Researcher: The target is a flavodoxin-like domain-containing protein from Chloroflexota: MMNVLVLYQSRNGHTRAAAQAIAQAVQSQRHFASVRSVAEVRSTDVAQADALFIGTWTQGFILFGVKPAGASLWVPALPSLMNKPVGAYCTYRYNPRGSLNKLSDLLMGQGGRIVAQQAFHRDRLDVGMKPFVQSVLDAASGDRL
The starting antibody Fv is: VH: QVQLQESGPGLVKPSETLSLTCTVSGFSISRGLWHWVRQAPGKGLEWLGVINGQGQTFYNTPFTSRLTISVDTSKNQFSLKLSSVTAADTAVYYCAREYKNALDHWGQGTLVTVSS VL: EIVLTQSPDFQSVTPKEKVTITCRASQSVTKPLHWYQQKPDQSPKLLIKHASTLESGIPSRFSGSGSGTDFTLTINSLEAEDAATYYCQQSYRGLITFGQGTKLEIK

Predicted structure:
């Protein structure tokens, strides 16, 4: 059994809904899940967690510049991720482009070990959810026992 | 080094509530997963439930209506309450830590007898 | 619910013999199975985690193997102090179940 921490940065509730759906998928496998906004997370929350999911929404009106919203500011302000397994996710309306790669690079800089990525269309949170959650849970279970 | 110690009354009357406390030393109870397991005399091990440092619980199905597990992080303790006990609840009760999916540290156990 | 069935229920053994205890799950488990030793009037002690990983401080005569539904605990050269009851345990979907136990006695 694991303690799983699901973090989100959300503007319109879509990423919060994705975080809640991730937590439900984790709980369906009988693990504990806690959902926190990135503004509420404490170092003790990270220390207690065996695995993390960290996600945000995509930002950009320009065809060439979709990015993880504000992540260059809020990711460095997170507690150290302590080399724990992390699933990076985002919610998007049209196209996530390279937003997950940018988010993942920032999270690795904060001490996260990125083991899976998933972009969710904000109206199709179910697509890719089960394999994404399973990949992170498997990585956390298989971490050097 | 991590140590767990059960404490509580060894005798409980039928229909009353069994109440036990596990005191943890050498490790913060806010980390890890904390279990109750019992063993009726001459019988096998029976898992009762688990609690984390945030107070989230998961109970074995037969006990969901009678079992309450709680945590007090300020005292580094977690507790068991089992209501409406019968003679079938007579057992040695163990507390245990789950760390990396295995129950790696156990208390010494305490016998609780349900008798008039 | 996953039922773990151990074999044998009881075995009388001679020191220095090789002893094998089996644990069979009623359905395939997605996580490794663990083994515990319980000596008379003592609490259980973790021996093997994740089917085959020896816990720190456990003698190398103990080993574990298996996957899916069939798991084995082996004691390669039994010692008198190994007289105990042995339990397998799994935690599929967070529900913990134990096997019924295998009691080893010394002849």
């Amino acid at each position: 059994m694991m303690n799983v921490l699901v973090l989100y940065q959300s503007r319109n509730g879509h990423t919060r809904a994705a975080a809640q759906a991730i937590a439900q998928a984790v709980q369906s496998q009988r693990h504990f899940a806690s959902v926190r906004s990135v503004a509420e997370v404490r170092s003790t929350d990270v220390a207690q967690a065996d695995a993390l999911f960290i996600g945000t929404w995509t930002q950009g009106f320009i065809l060439f510049g979709v990015k993880p919203a504000g992540a260059s500011l809020w990711v460095p302000a997170l507690p150290s991720l302590m080399n724990k397994p992390v699933g990076a996710y985002c919610t998007y309306r049209y196209n996530p482009r390279g937003s997950l790669n940018k988010l993942s690079d920032l999270l690795m800089g904060q001490g996260g070990r990125i083991v899976a990525q998933q972009a969710f269309h904000r109206d199709r949170l179910d697509v890719g959810m089960k394999p994404f959650v399973q990949s992170v849970l498997d990585a956390a279970s298989g971490d050097r026992l | 080094q991590v140590q767990l110690q059960e404490s509580g009354p060894g005798l409980v009357k039928p229909s009353e509530t069994l109440s036990l406390t596990c005191t943890v030393s050498g490790f913060s109870i806010s980390r890890g997963l904390w279990h109750w397991v019992r063993q009726a005399p001459g019988k096998g091990l029976e898992w009762l439930g688990v609690i984390n440092g945030q107070g989230q619980t998961f109970y074995n199905t037969p006990f969901t209506s009678r079992l309450t597990i709680s945590v007090d992080t300020s005292k580094n303790q977690f507790s068991l309450k089992l209501s409406s006990v019968t003679a079938a609840d007579t057992a040695v009760y163990y507390c245990a830590r789950e760390y990396k999916n295995a129950l790696d540290h156990w208390g010494q156990g305490t016998l609780v007898t349900v008798s008039s | 619910e996953i039922v773990l069935t151990q074999s044998p229920d009881f075995q009388s053994v001679t020191p220095k013999e090789k002893v094998t205890i089996t644990c069979r799950a009623s359905q395939s488990v997605t996580k490794p199975l663990h083994w515990y030793q319980q000596k008379p009037d003592q609490s259980p002690k973790l021996l093997i985690k994740h089917a085959s990983t020896l816990e720190s401080g456990i003698p190398s005569r103990f080993s574990g193997s298996g996957s899916g539904t069939d798991f084995t605990l082996t004691i390669n050269s039994l010692e008198a102090e190994d007289a105990a009851t042995y339990y397998c345990q799994q935690s599929y979907r967070g529900l913990i179940t134990f096997g019924q136990g295998t009691k080893l006695e010394i002849k």
Where is the site?

Modeller: It takes in target Met1 and Asn3, Gln27, the stretch from Gln29 to Ser34, Gln48, and the C-terminal residues Gln134, Asp138, Ser141, Arg144 and Leu145. Binder residues carry HC or LC for heavy or light chain, numbered sequentially along each; unprefixed residues are the target's. All structures and binding outcomes here come from computation rather than measurement.

Researcher: What does phenylalanine in place of LC Pro32 do?

Modeller: This mutant is superior by the score and becomes the parent sequence. The starting design has no reliably predicted placement, whereas the new CDR-L1 ring rests against Ser141 and Leu145. Its broad nonpolar face probably helps seat the loop on the target's C-terminal end.

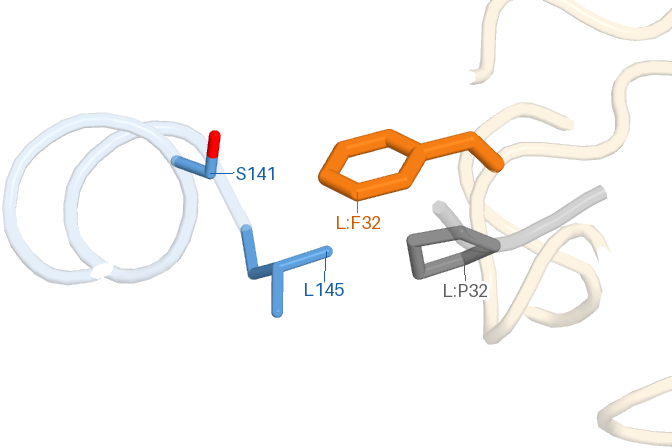
Phenylalanine (orange) in place of LC Pro32 (gray), with target Ser141 and Leu145 (blue). These views use one predicted model apiece and draw its polar contacts as dashes; the discussion ignores those that don't recur across predictions.

Researcher: And leucine in place of HC Glu98?

Modeller: It is level by the score, so the parent sequence stands. In CDR-H3, glutamate lies against Met1, hydrogen-bonds to its backbone and forms a salt bridge with Arg144. Leucine only grazes Met1. Those polar contacts may just repay the cost of drawing a charge out of water.

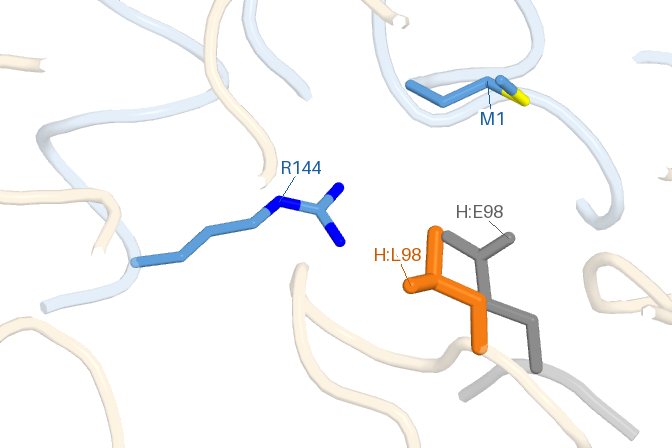
Leucine in place of HC Glu98, with target Met1 and Arg144.

Researcher: What about aspartate in place of HC Asn101?

Modeller: That mutant is expected to be a much stronger binder, and the mutation is carried forward. A hydrogen bond from CDR-H3 to Arg144 becomes a salt bridge with close packing. LC His50 also settles against Arg144, while HC Glu98 loses its bridge. Position 101 seems the better place to meet that positive charge.

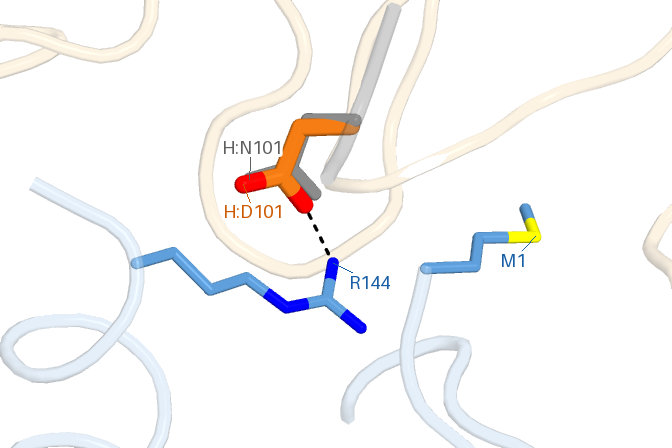
Aspartate in place of HC Asn101, with target Met1 and Arg144.

Researcher: Phenylalanine in place of HC Tyr59?

Modeller: Predicted binding is about unchanged, and tyrosine stays. It only brushes Arg30 from CDR-H2, and phenylalanine makes no lasting contact, so the hydroxyl appears to matter little. LC Lys31 also slips off Leu145.

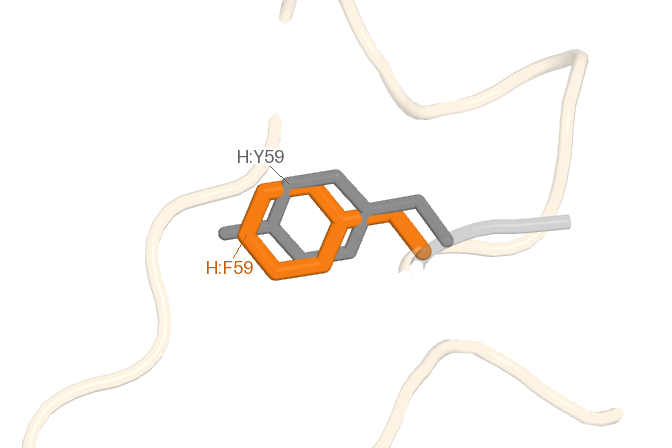
Phenylalanine in place of HC Tyr59, with no target residue near enough to draw.

Researcher: How does leucine in place of HC Val50 fare?

Modeller: By the score it is inferior to the parent sequence. Either side chain sits against Met1 and target Phe32, but HC Trp47 loses Met1 and LC Lys31 loses Leu145. New hydrogen bonds to Gln48, from HC Gln54 and the HC Ser30 backbone, do not compensate. The longer CDR-H2 side chain may nudge the interface aside.

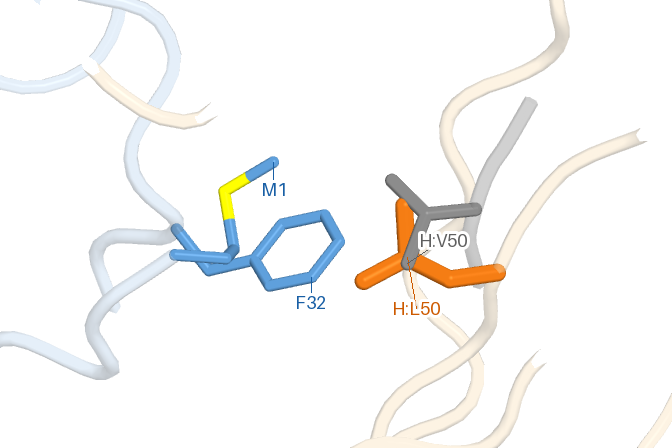
Leucine in place of HC Val50, with target Met1 and Phe32.

Researcher: And threonine in place of LC Leu95?

Modeller: This is expected to be a stronger binder and becomes the parent sequence. Leucine in CDR-L3 leans on Arg30. Threonine hardly reaches it, but the neighbouring LC Gly94 backbone gains a hydrogen bond to that arginine, although LC Lys31 loses its packing with Leu145. The smaller residue may let the loop approach more closely.

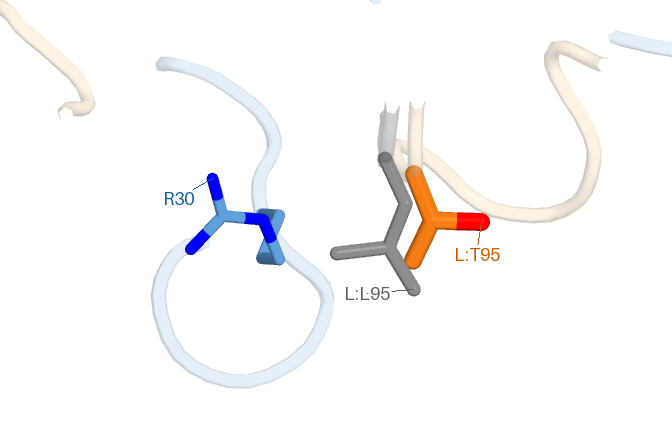
Threonine in place of LC Leu95, with target Arg30.

Researcher: Tryptophan in place of LC Gly94?

Modeller: The mutant is far inferior by the score and is set aside. Glycine supplies the backbone hydrogen bond to Arg30; with tryptophan, the binder cannot be placed with confidence. The loop may lack room for a side chain, or need a backbone shape that glycine adopts easily.

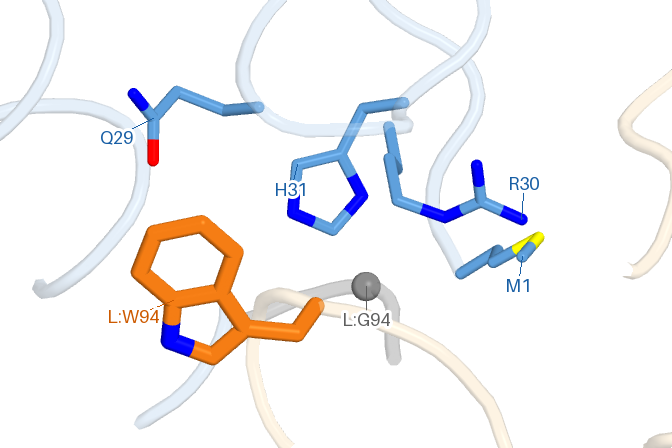
Tryptophan in place of LC Gly94, overlaid on the parent's pose, with target Met1, Gln29, Arg30 and His31.

Researcher: What happens with glycine in place of LC Arg93?

Modeller: A weaker binder is expected, so arginine stays. Its salt bridge from CDR-L3 to Asp138 disappears, leaving only a faint contact with Arg30. Either the missing charge or a looser loop could be responsible.

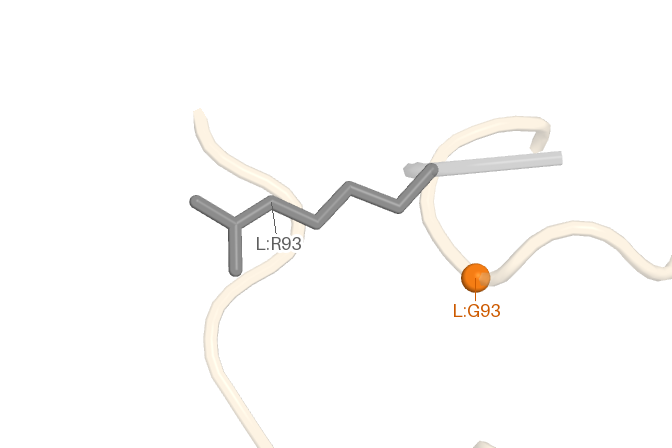
Glycine in place of LC Arg93, with the parent overlaid on the mutant's pose and no target residue near enough to draw.

Researcher: And serine in place of LC Arg93?

Modeller: It too is inferior by the score. Serine gives up the Asp138 bridge and merely skims Gln29 and Arg30. The LC Gly94 bond to Arg30 and the HC Trp47 contact with Met1 also go. Both replacements remove the charge pair, which suggests that it matters.

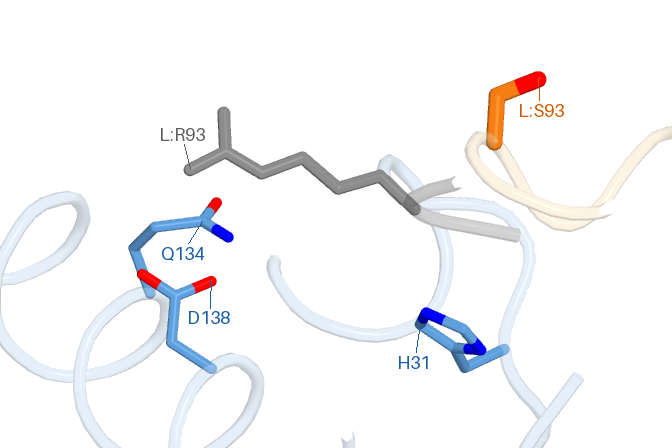
Serine in place of LC Arg93, with target His31, Gln134 and Asp138.

Researcher: Glutamate in place of LC Gly94?

Modeller: That is expected to be a much weaker binder than the parent sequence. Glutamate forms no salt bridge with Arg30 and only grazes it and Met1. The backbone bond to Arg30 is lost, while one appears from HC Ser30 to Gln48. A nearby opposite charge does not guarantee a pairing.

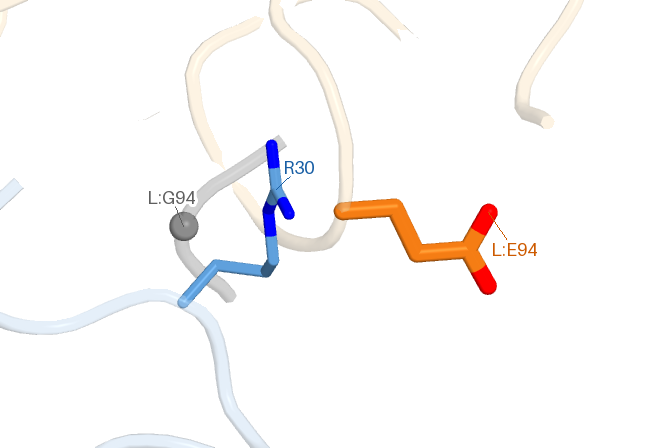
Glutamate in place of LC Gly94, with target Arg30 and the parent overlaid on the mutant's pose.

Researcher: What about tyrosine in place of HC Val50?

Modeller: By the score it is far inferior, and valine stays. Valine fits against Met1 and target Phe32, whereas the mutant has no dependable docked structure. Taken with leucine, this suggests a tight space where more bulk costs more.

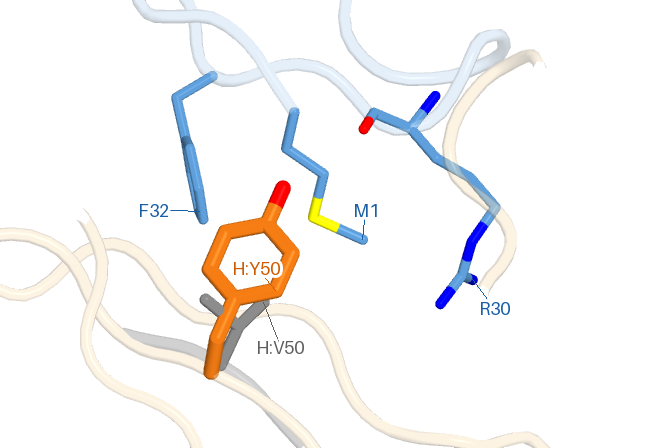
Tyrosine in place of HC Val50, overlaid on the parent's pose, with target Met1, Arg30 and Phe32.

Researcher: Arginine in place of HC Gln56?

Modeller: The mutant is expected to be a weaker binder and is not kept. Both residues reach target Phe32 from CDR-H2, but arginine trades a hydrogen bond to the Ala33 backbone for one to Gln27. HC Asn52 loses its bond to Asn3, though LC Lys31 regains Leu145. Glutamine's shorter, neutral side chain probably suits these strands better.

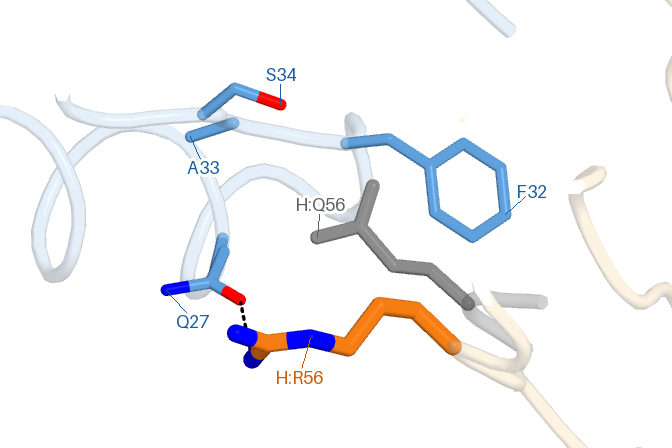
Arginine in place of HC Gln56, with target Gln27, Phe32, Ala33 and Ser34.

Researcher: How about tyrosine in place of LC Lys31?

Modeller: It is inferior by the score, so lysine remains in CDR-L1. Tyrosine lies against Leu145, which lysine scarcely meets in the parent sequence. The contacts do not explain this result.

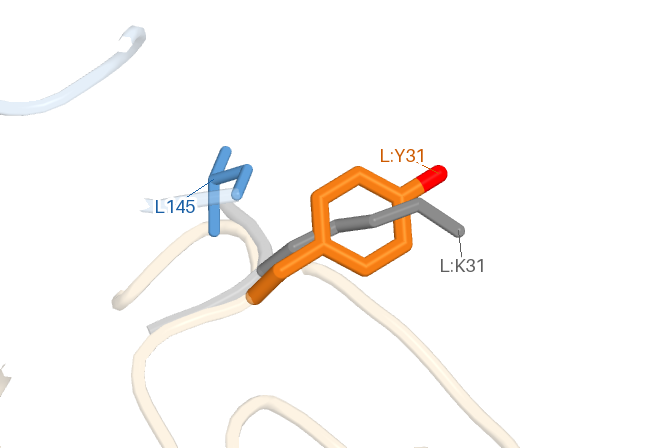
Tyrosine in place of LC Lys31, with target Leu145.

Researcher: Asparagine in place of HC Phe58?

Modeller: A weaker binder is expected, and the parent sequence stands. The CDR-H2 ring spans target Met1, Arg30, His31 and Phe32; asparagine keeps all but His31. It hydrogen-bonds to the Arg30 backbone, and the HC Tyr59 backbone also bonds to Arg30, but LC Gly94 lets go. The new polar contacts apparently cannot replace what is lost.

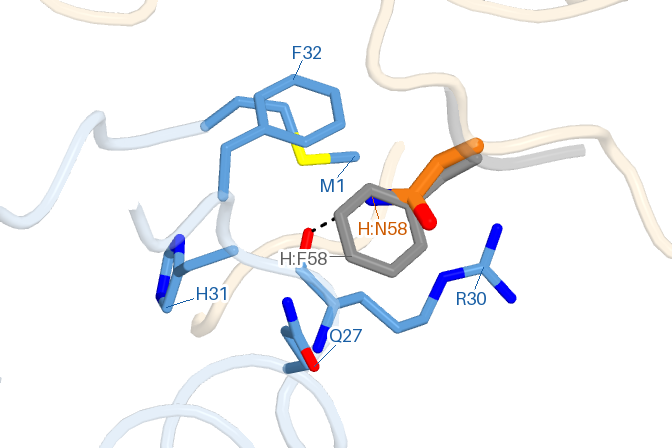
Asparagine in place of HC Phe58, with target Met1, Gln27, Arg30, His31 and Phe32.

Researcher: And aspartate in place of LC Gly94?

Modeller: This mutant is far inferior by the score. The backbone bond to Arg30 gives way to a glancing contact, and HC Ser30 again gains a backbone bond to Gln48. Short acid, long acid and aromatic all fare badly, which points to a need for glycine's size or flexibility.

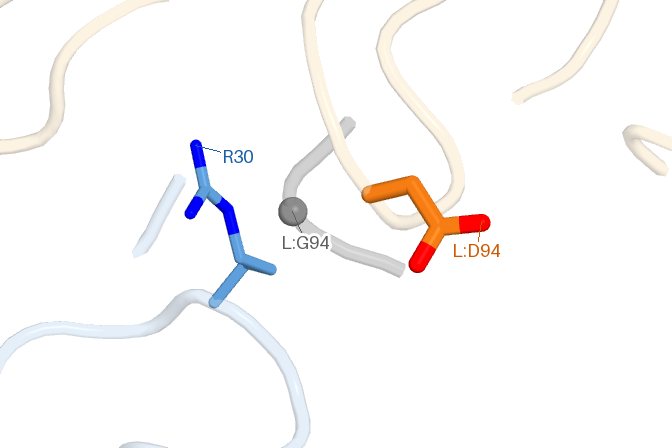
Aspartate in place of LC Gly94, with target Arg30 and the parent overlaid on the mutant's pose.

Researcher: Which design ranks highest overall?

Modeller: The one combining LC Phe32, HC Asp101 and LC Thr95. It is far superior to the start by the score, with a confidently predicted interface: VH: QVQLQESGPGLVKPSETLSLTCTVSGFSISRGLWHWVRQAPGKGLEWLGVINGQGQTFYNTPFTSRLTISVDTSKNQFSLKLSSVTAADTAVYYCAREYKDALDHWGQGTLVTVSS VL: EIVLTQSPDFQSVTPKEKVTITCRASQSVTKFLHWYQQKPDQSPKLLIKHASTLESGIPSRFSGSGSGTDFTLTINSLEAEDAATYYCQQSYRGTITFGQGTKLEIK

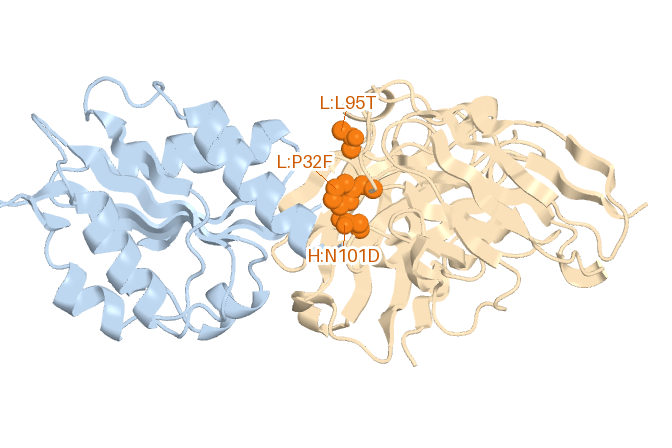
The whole final complex, with the target pale blue, the binder pale orange and side chains that differ from the start as orange spheres.

Researcher: So what does this target want from a binder?

Modeller: The predictions favor nonpolar cover for target Met1 and Phe32: compact HC Val50, aromatic HC Phe58 and HC Leu33, with HC Trp47 on Met1. Around that patch, the amides of HC Asn52, HC Gln54 and HC Gln56 bond to Asn3, Gln48 and the Ala33 backbone, respectively.

At the target's C-terminal end, they favor an acid at HC 101 for Arg144, arginine at LC 93 for Asp138, and a ring at LC 32 against Ser141 and Leu145, with LC His50 alongside. Near Arg30, they favor glycine at LC 94 beside a small residue such as threonine at LC 95.

They disfavor extra bulk at HC 50, acidic or bulky residues at LC 94, arginine at HC 56, tyrosine at LC 31, and giving up either the HC Phe58 ring or the LC Arg93 charge.